Client: My target is ClpS, the ATP-dependent Clp protease adapter protein from Gammaproteobacteria: MTFRQNDNFSTKLSSEDTDSSKPDAHHEDGLVVQEAMPELKEPPMYQVVLLNDDFTPMEFVVEVLLKFFSKDKVQATQIMLQVHHEGKGICGKYTCEIAETKVNQVNEYSRENSHPLMTIMEKSE

The starting minibinder is: QRITLDELFEELVDYFRSDLARYRRLRGRDEAAARRHAQLMAANLEWLYRVFGVPPEEIMRRAREQ

Computed backbone of the complex, before any changes:
Amino acid sequence: MTFRQNDNFSTKLSSEDTDSSKPDAHHEDGLVVQEAMPELKEPPMYQVVLLNDDFTPMEFVVEVLLKFFSKDKVQATQIMLQVHHEGKGICGKYTCEIAETKVNQVNEYSRENSHPLMTIMEKSE
Amino acid sequence: QRITLDELFEELVDYFRSDLARYRRLRGRDEAAARRHAQLMAANLEWLYRVFGVPPEEIMRRAREQ
Repeated sequence: MTFRQNDNFSTKLSSEDTDSSKPDAHHEDGLVVQEAMPELKEPPMYQVVLLNDDFTPMEFVVEVLLKFFSKDKVQATQIMLQVHHEGKGICGKYTCEIAETKVNQVNEYSRENSHPLMTIMEKSE
Repeated sequence: QRITLDELFEELVDYFRSDLARYRRLRGRDEAAARRHAQLMAANLEWLYRVFGVPPEEIMRRAREQ
């Protein structure tokens, strides 16, 4: 039996991630939180940023951008050239947990392949 | 979002102009590092030729003209 309502949250009820229980379904309810909050409850966003180095081959930098950031080869090459020119370049924008996962994956992958290539995360504006 | 071939070529010339400057600085200070850097430059030029058809000798001719 599948749940039809997958409840629990601002919209509808659905998509689970939580259960059940509470508020159920609705939509409830107008939310008074707007007066207490400066904006809707969107999570803060972070940019994953690639840093320049003088040792990592172009091919590997492009491979990382294709593999972890869904760039095509032209886009990846342009980001790589921007990193060289400006010292850093943006690979993508994500919520905090996803950005952190991307940073860790790229840095680990780079070290496994004996390259010093490094990414960091920065809060997006 | 899309770069023209001419714009890509000019960016690559700038890239390798910077690489040449680094290579020249390493020579006379750390010859092993200079050789590693030259090998990296050659690998990058080969990859760029394979992927984009950009001739290594044309990039390097323009990079040296400064």

How does it sit?

Consultant: Two binder helices surround target Met58, touching it through Tyr15, Phe16, Asn44, Trp47 and Leu48. Binder Arg22 and Arg50 form salt bridges with target Asp54 and Glu59, respectively. Every structure and binding outcome here comes from computation, not experiment.

Client: What does Phe16Asp do to the binder? The ring, in the first helix, rests against target Met58.

Consultant: It is predicted to weaken binding. Aspartate finds no lasting contact, and its charge probably suits this hydrophobic neighbourhood poorly.

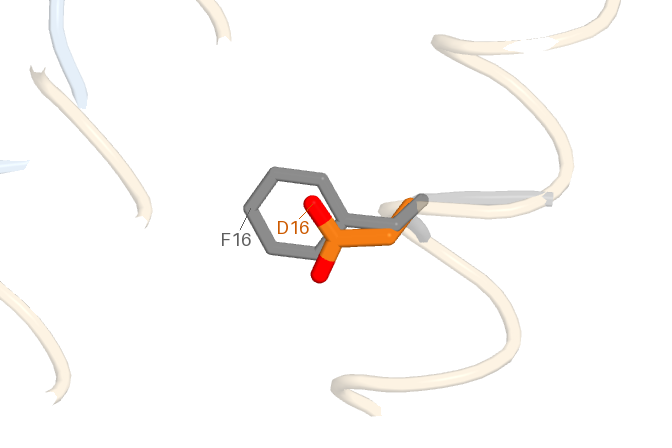
Phe16Asp, with the old side chain gray and the new orange; target residues, blue elsewhere, are too distant to draw. Dashes in these pictures mark polar contacts in a single prediction; the text follows the consensus of the predictions, so the two can differ.

Client: And Arg2Tyr? This loop arginine only grazes target Asp72 and Val74.

Consultant: The modelled interaction is essentially unchanged, so the starting design remains the incumbent, our best so far. Tyrosine also brushes target Gln75 and Gln78, apparently too lightly to matter.

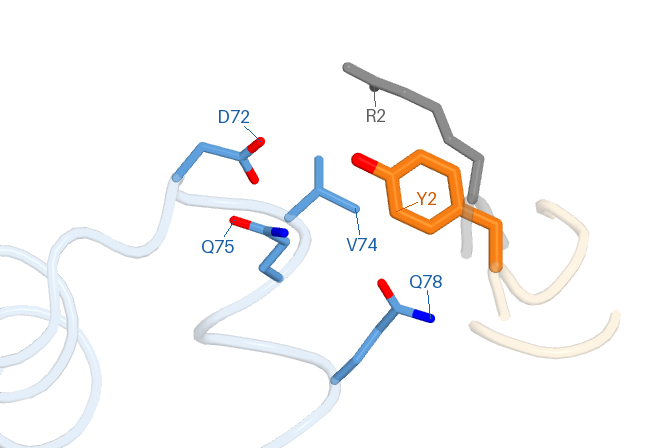
Arg2Tyr beside target Asp72, Val74, Gln75 and Gln78.

Client: What about Glu11Arg, Ser18Ala, Asn44His and Arg50Pro together? The first two sites skim the target, Asn44 hydrogen-bonds to target Met58's backbone, and Arg50 pairs with target Glu59.

Consultant: Predicted binding is much weaker. The mutant cannot be placed reliably, so its contacts are unknown. Proline may disrupt the second helix, and histidine may forfeit the backbone bond.

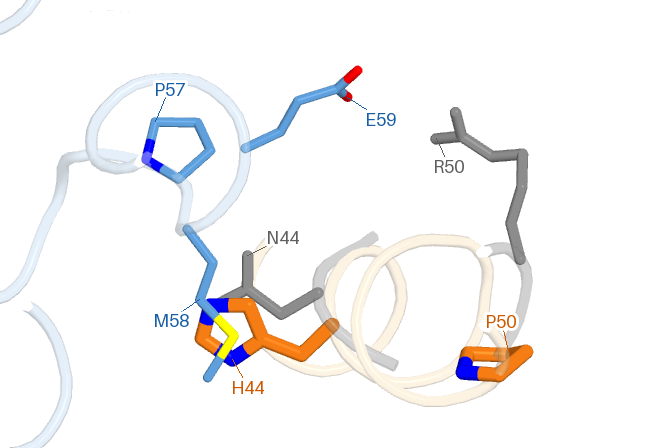
Asn44His and Arg50Pro overlaid on the earlier pose, near target Pro57, Met58 and Glu59.

Client: Take Leu12Ala, Phe16Leu, Arg22Glu and Leu48Phe. Leu12 touches target Leu81, Arg22 pairs with target Asp54, and the others meet target Met58.

Consultant: The modelled interaction gets much weaker. Phe48 still reaches target Met58, but Ala12 keeps only a glancing contact, and positions 16 and 22 disengage. Lost packing and an acid facing target Asp54 could both contribute.

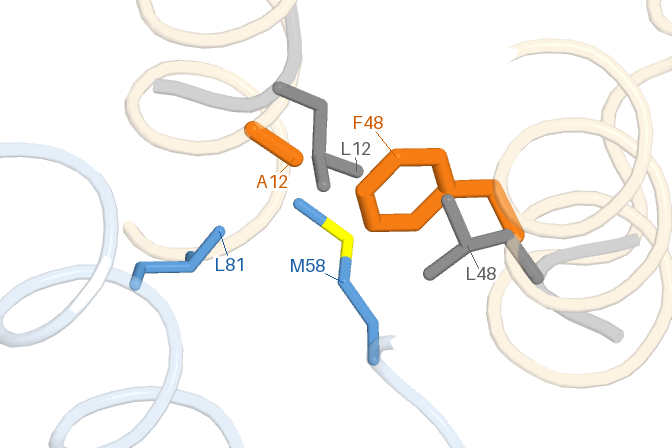
Leu48Phe and Leu12Ala with target Met58 and Leu81.

Client: Suppose Phe16Leu and Arg22Glu come with Leu40Tyr and Asn44Phe? In the second helix, Leu40 covers target Phe55 and Pro57, a turn from Asn44's backbone bond.

Consultant: That is predicted to weaken binding greatly. Positions 16 and 22 disengage again, Tyr40 leaves that target loop, and Phe44 touches target Met58 without the hydrogen bond. The blame cannot be assigned to one replacement.

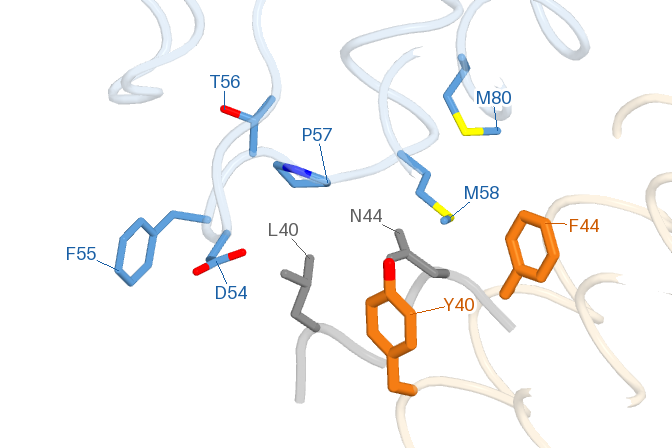
Asn44Phe and Leu40Tyr near target Phe55, Pro57 and Met58.

Client: How does Leu12Phe fare alone? The leucine, in the first helix, lies against target Leu81.

Consultant: It is predicted to strengthen binding, and this mutant becomes the incumbent. Phe12 spans target Thr77 and Leu81, while binder Asp19 gains a hydrogen bond to target His84. The larger ring probably covers the target helix more fully.

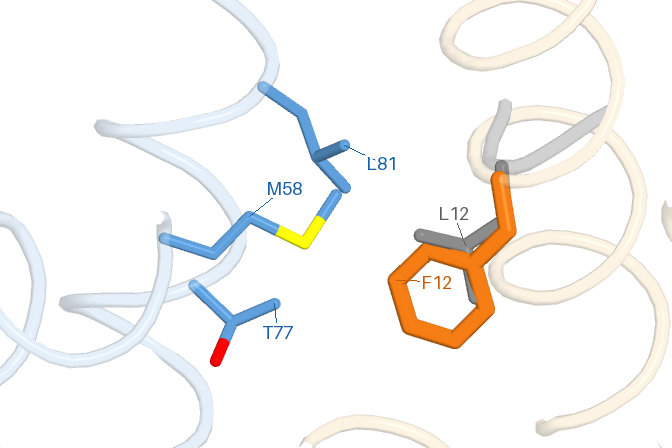
Leu12Phe with target Met58, Thr77 and Leu81.

Client: From there, what of Phe12Ala, Arg22Glu, Asn44Arg and Trp47Phe? Besides the new ring, a salt bridge and the backbone bond, this changes the tryptophan lying across target Met58, Glu59 and Val62.

Consultant: The modelled interaction gets far weaker. The binder shifts, Arg44 bonds to target His84 instead, Ala12 hardly reaches the target, and Glu22 lets go. Altering several anchors together probably unseats the helices.

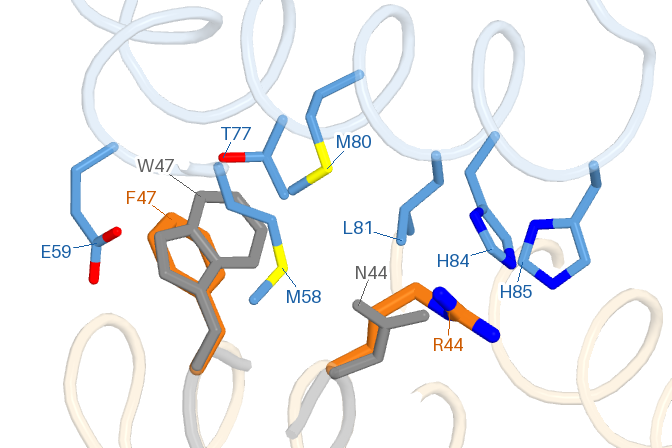
Trp47Phe and Asn44Arg near target Met58, Met80 and His84, with the old binder overlaid on the new pose.

Client: And Glu11Leu, Phe12Leu, Trp47Phe and Val51Asn? Glu11 and Phe12 share target Leu81, Trp47 covers target Met58, and Val51 meets target Lys73.

Consultant: Predicted binding weakens sharply. Phe47 retains the tryptophan's partners and Asn51 hydrogen-bonds to target Lys73, but position 12 loses target Thr77 and binder Asp19 loses its bond. Smaller side chains at 12 and 47 may leave the interface underfilled.

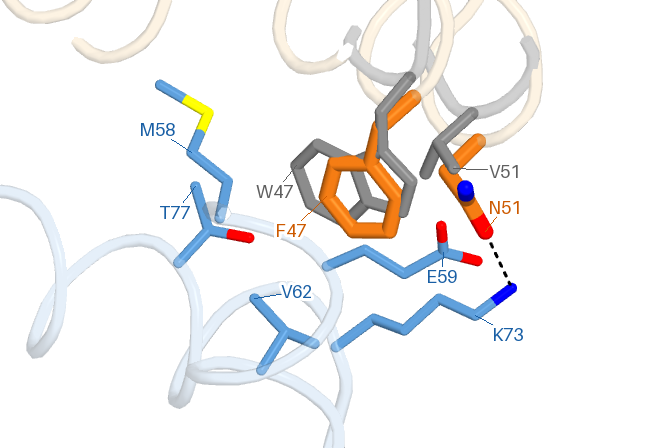
Trp47Phe and Val51Asn with target Met58, Glu59, Val62 and Lys73.

Client: What does Arg50Glu do, reversing the charge that pairs with target Glu59?

Consultant: Predicted binding holds about level, and the incumbent stays. Glu50 has no stable partner, which suggests the salt bridge adds little, as is common where water competes for the charges.

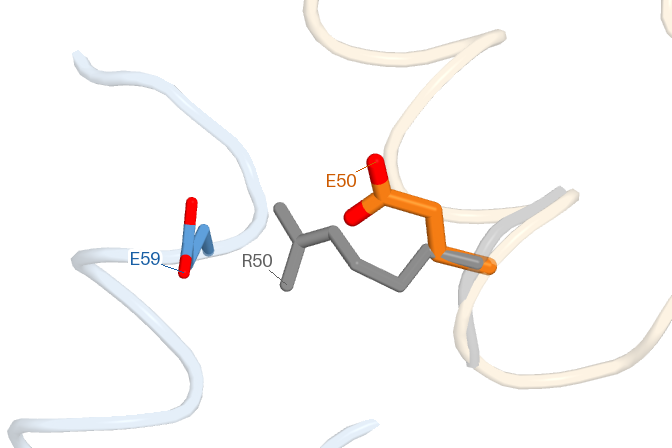
Arg50Glu with target Glu59.

Client: Consider Ile3Ala, Leu48Phe, Arg50Tyr and Val51Arg. The originals contact target Gln78, Met58, Glu59 and Lys73, respectively.

Consultant: The modelled interaction gets much weaker. Contacts at 3, 48 and 50 fade, and Arg51 brings a positive charge close to target Lys73. Repulsion plausibly compounds the lost packing.

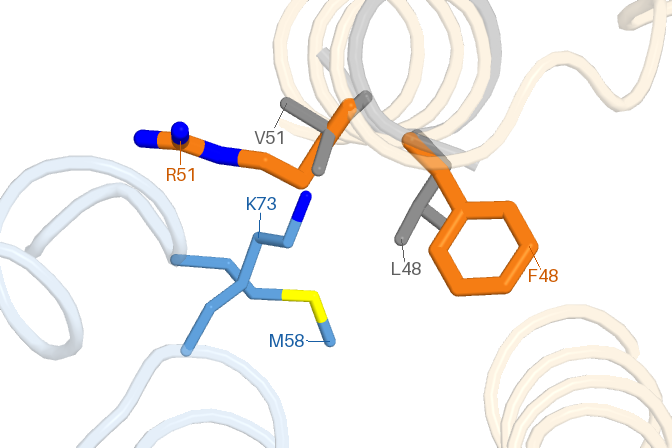
Val51Arg and Leu48Phe with target Lys73 and Met58.

Client: How about Glu11Ala, Tyr15Gln, Arg50Glu and Phe52Trp? Tyr15 spans target Met58, Met80, Leu81 and His84; the others meet target Leu81, Glu59 and Thr77, respectively.

Consultant: These are predicted to weaken binding greatly. Trp52 adds target Lys73 and Val74, but Gln15 misses target Met80, Ala11 is barely in reach and the salt bridge at 50 goes. Losing the broad tyrosine ring may matter, though no mutant isolates it.

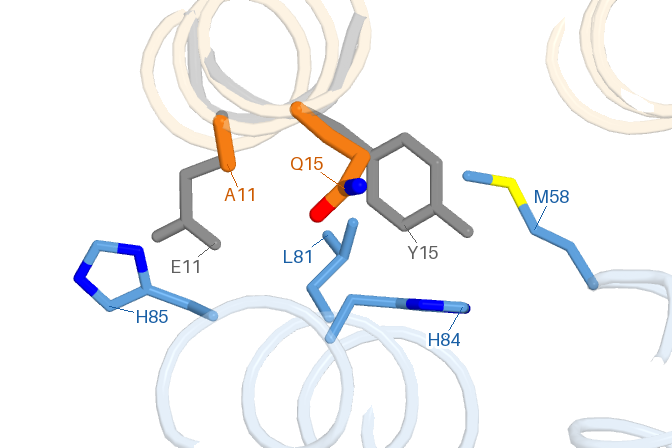
Tyr15Gln and Glu11Ala near target Met58, Leu81 and His84, with the old binder overlaid on the new pose.

Client: And Leu8Ile, Phe16Leu, Leu40Ile and Arg50Lys? Leu8 grazes target Thr77 and Leu81, Phe16 meets target Met58, Leu40 covers target Phe55 and Pro57, and Arg50 has its salt bridge.

Consultant: The modelled interaction gets weaker. Lysine preserves the bridge, but Ile40 loses target Pro57 and Leu16 only brushes target Met58. Shape seems to count even when the chemistry is conserved.

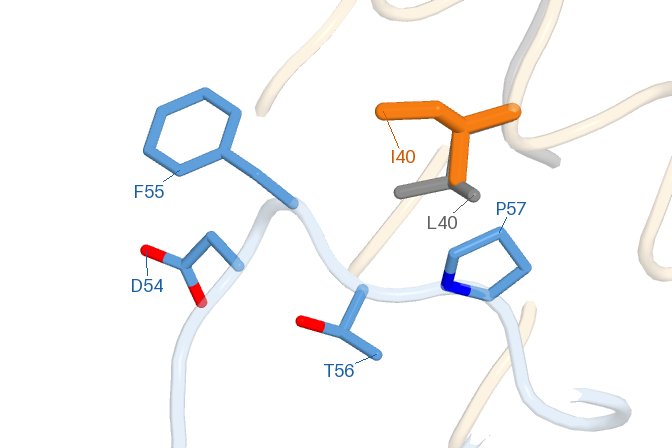
Leu40Ile beside target Asp54, Phe55, Thr56 and Pro57.

Client: What about Ile3Pro, Asp19Ser, Leu48Ile and Phe52Tyr? The originals contact target Gln78, His84, Met58 and Thr77, respectively.

Consultant: Together they are predicted to strengthen binding, and all four pass into the new incumbent. Pro3 adds target Val74, Tyr52 hydrogen-bonds to target Thr77, and binder Arg2 forms a salt bridge with target Asp72. Ile48 keeps its partner, while Ser19 gives up the hydrogen bond. Proline may steady the loop, but the credit belongs to the set.

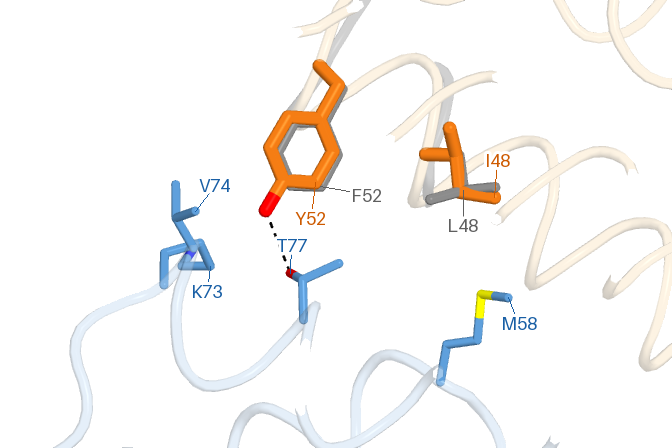
Phe52Tyr and Leu48Ile with target Met58, Lys73, Val74 and Thr77.

Client: On that background, what of Arg2Ser, Asn44Arg, Trp47Phe and Tyr52Phe? Those sites supply the new salt bridge, the backbone bond, cover for target Met58 and the bond to target Thr77.

Consultant: Predicted binding becomes far weaker. No dependable placement emerges, so contacts cannot explain it, although Asn44Arg and Trp47Phe also appeared together in the mutant that shifted earlier.

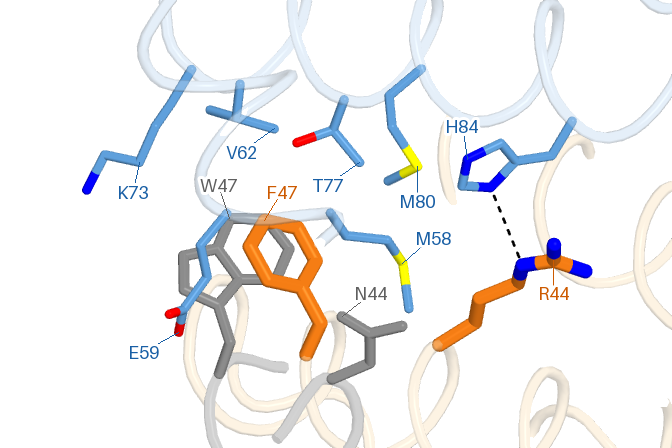
Trp47Phe and Asn44Arg with target Met58, Glu59, Val62 and His84.

Client: And Glu11Gln, Phe16His, Arg22Tyr and Tyr52Phe? The current residues meet target Leu81, Met58, Asp54 and Thr77, respectively.

Consultant: The modelled interaction stays about the same, so the incumbent is kept. His16 disengages; the others hold their partners, minus the salt bridge at 22 and the hydrogen bond at 52. Those bonds look dispensable here. Since position 16 can lose its contact, the earlier aspartate's cost may lie mainly in its charge.

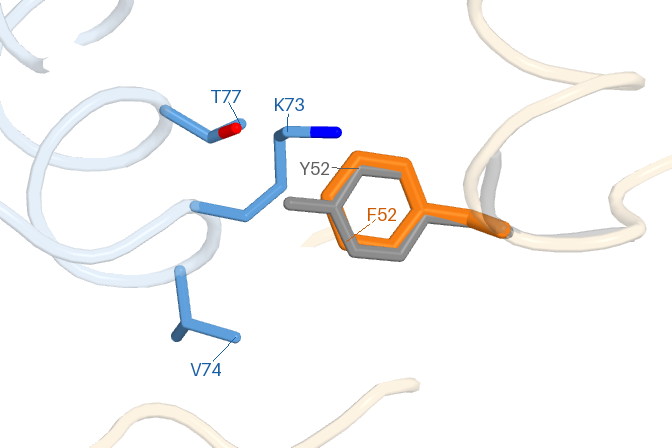
Tyr52Phe beside target Lys73, Val74 and Thr77.

Client: What does Asn44Phe do alone? The asparagine nestles against target Met58 and bonds to its backbone.

Consultant: It is predicted to weaken binding greatly. The ring touches target Met58, Met80 and Leu81, but cannot make that hydrogen bond, and binder Trp47 loses target Met58. Extra hydrophobic surface apparently cannot replace a compact, well-placed amide.

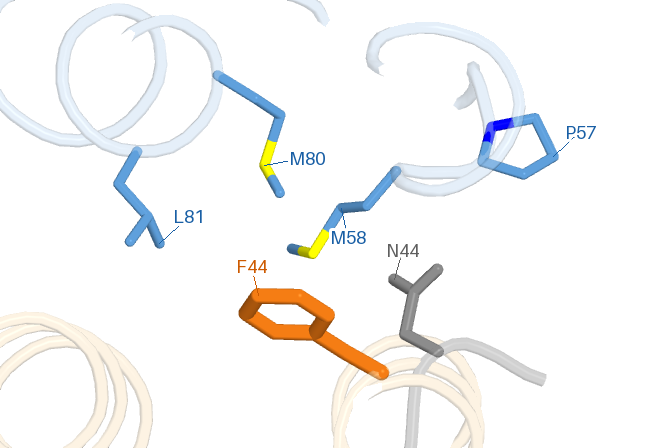
Asn44Phe among target Pro57, Met58, Met80 and Leu81.

Client: How about Pro3Ile, Phe12Ala, Trp47Phe and Tyr52Phe? Pro3 touches target Val74 and Gln78, Phe12 and Tyr52 share target Thr77, and Trp47 covers target Met58.

Consultant: The modelled interaction gets weaker. The binder shifts, positions 12 and 52 lose target Thr77, and binder Arg2 loses its salt bridge. Binder Leu8 moves onto target Thr77, Gln78 and Leu81, perhaps partly compensating for the missing ring at 12.

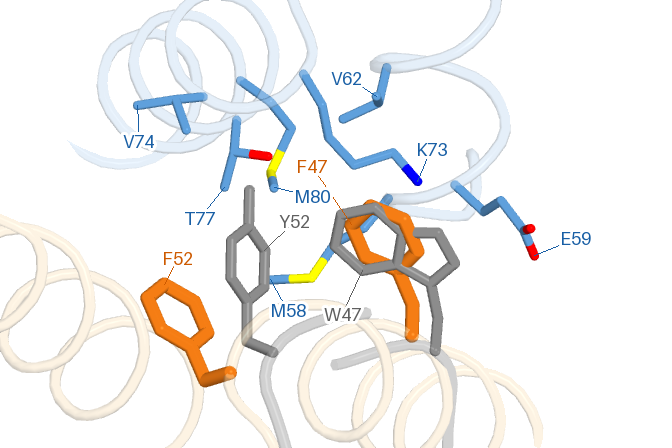
Trp47Phe and Tyr52Phe with target Met58, Glu59, Val62 and Thr77.

Client: Which design comes out best overall?

Consultant: The one carrying Ile3Pro, Leu12Phe, Asp19Ser, Leu48Ile and Phe52Tyr. Its interface is modelled with confidence, and it is predicted to bind more strongly than the start: QRPTLDELFEEFVDYFRSSLARYRRLRGRDEAAARRHAQLMAANLEWIYRVYGVPPEEIMRRAREQ

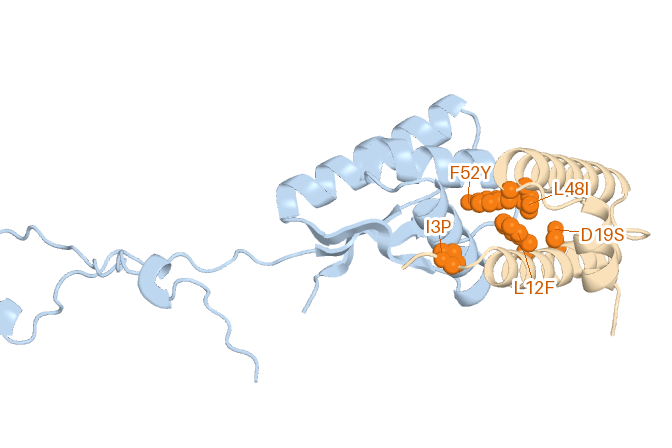
The final complex, target pale blue and binder pale orange, with side chains changed from the start as orange spheres.

Client: So what does this target want from a binder?

Consultant: The predictions favor a hydrophobic collar around target Met58, with binder Asn44 bonding to that residue's backbone. Every mutant replacing this asparagine has much weaker predicted binding. They also favor phenylalanine at 12, across target Thr77 and Leu81, the only gain traced to a single replacement.

Evidence from combined replacements is less certain, but supports large aromatics at 15 and 47, leucine at 40, leucine or isoleucine at 48, and valine at 51. Pro3 and Tyr52 belong to a favorable set, though the tyrosine's hydroxyl seems optional, as do the salt bridges from 22 and 50.

The predictions argue against aspartate at 16 and bulk at 44. More tentatively, they disfavor an acid facing target Asp54, a positive charge beside target Lys73, proline within the second helix, and smaller side chains at 12, 15 and 47.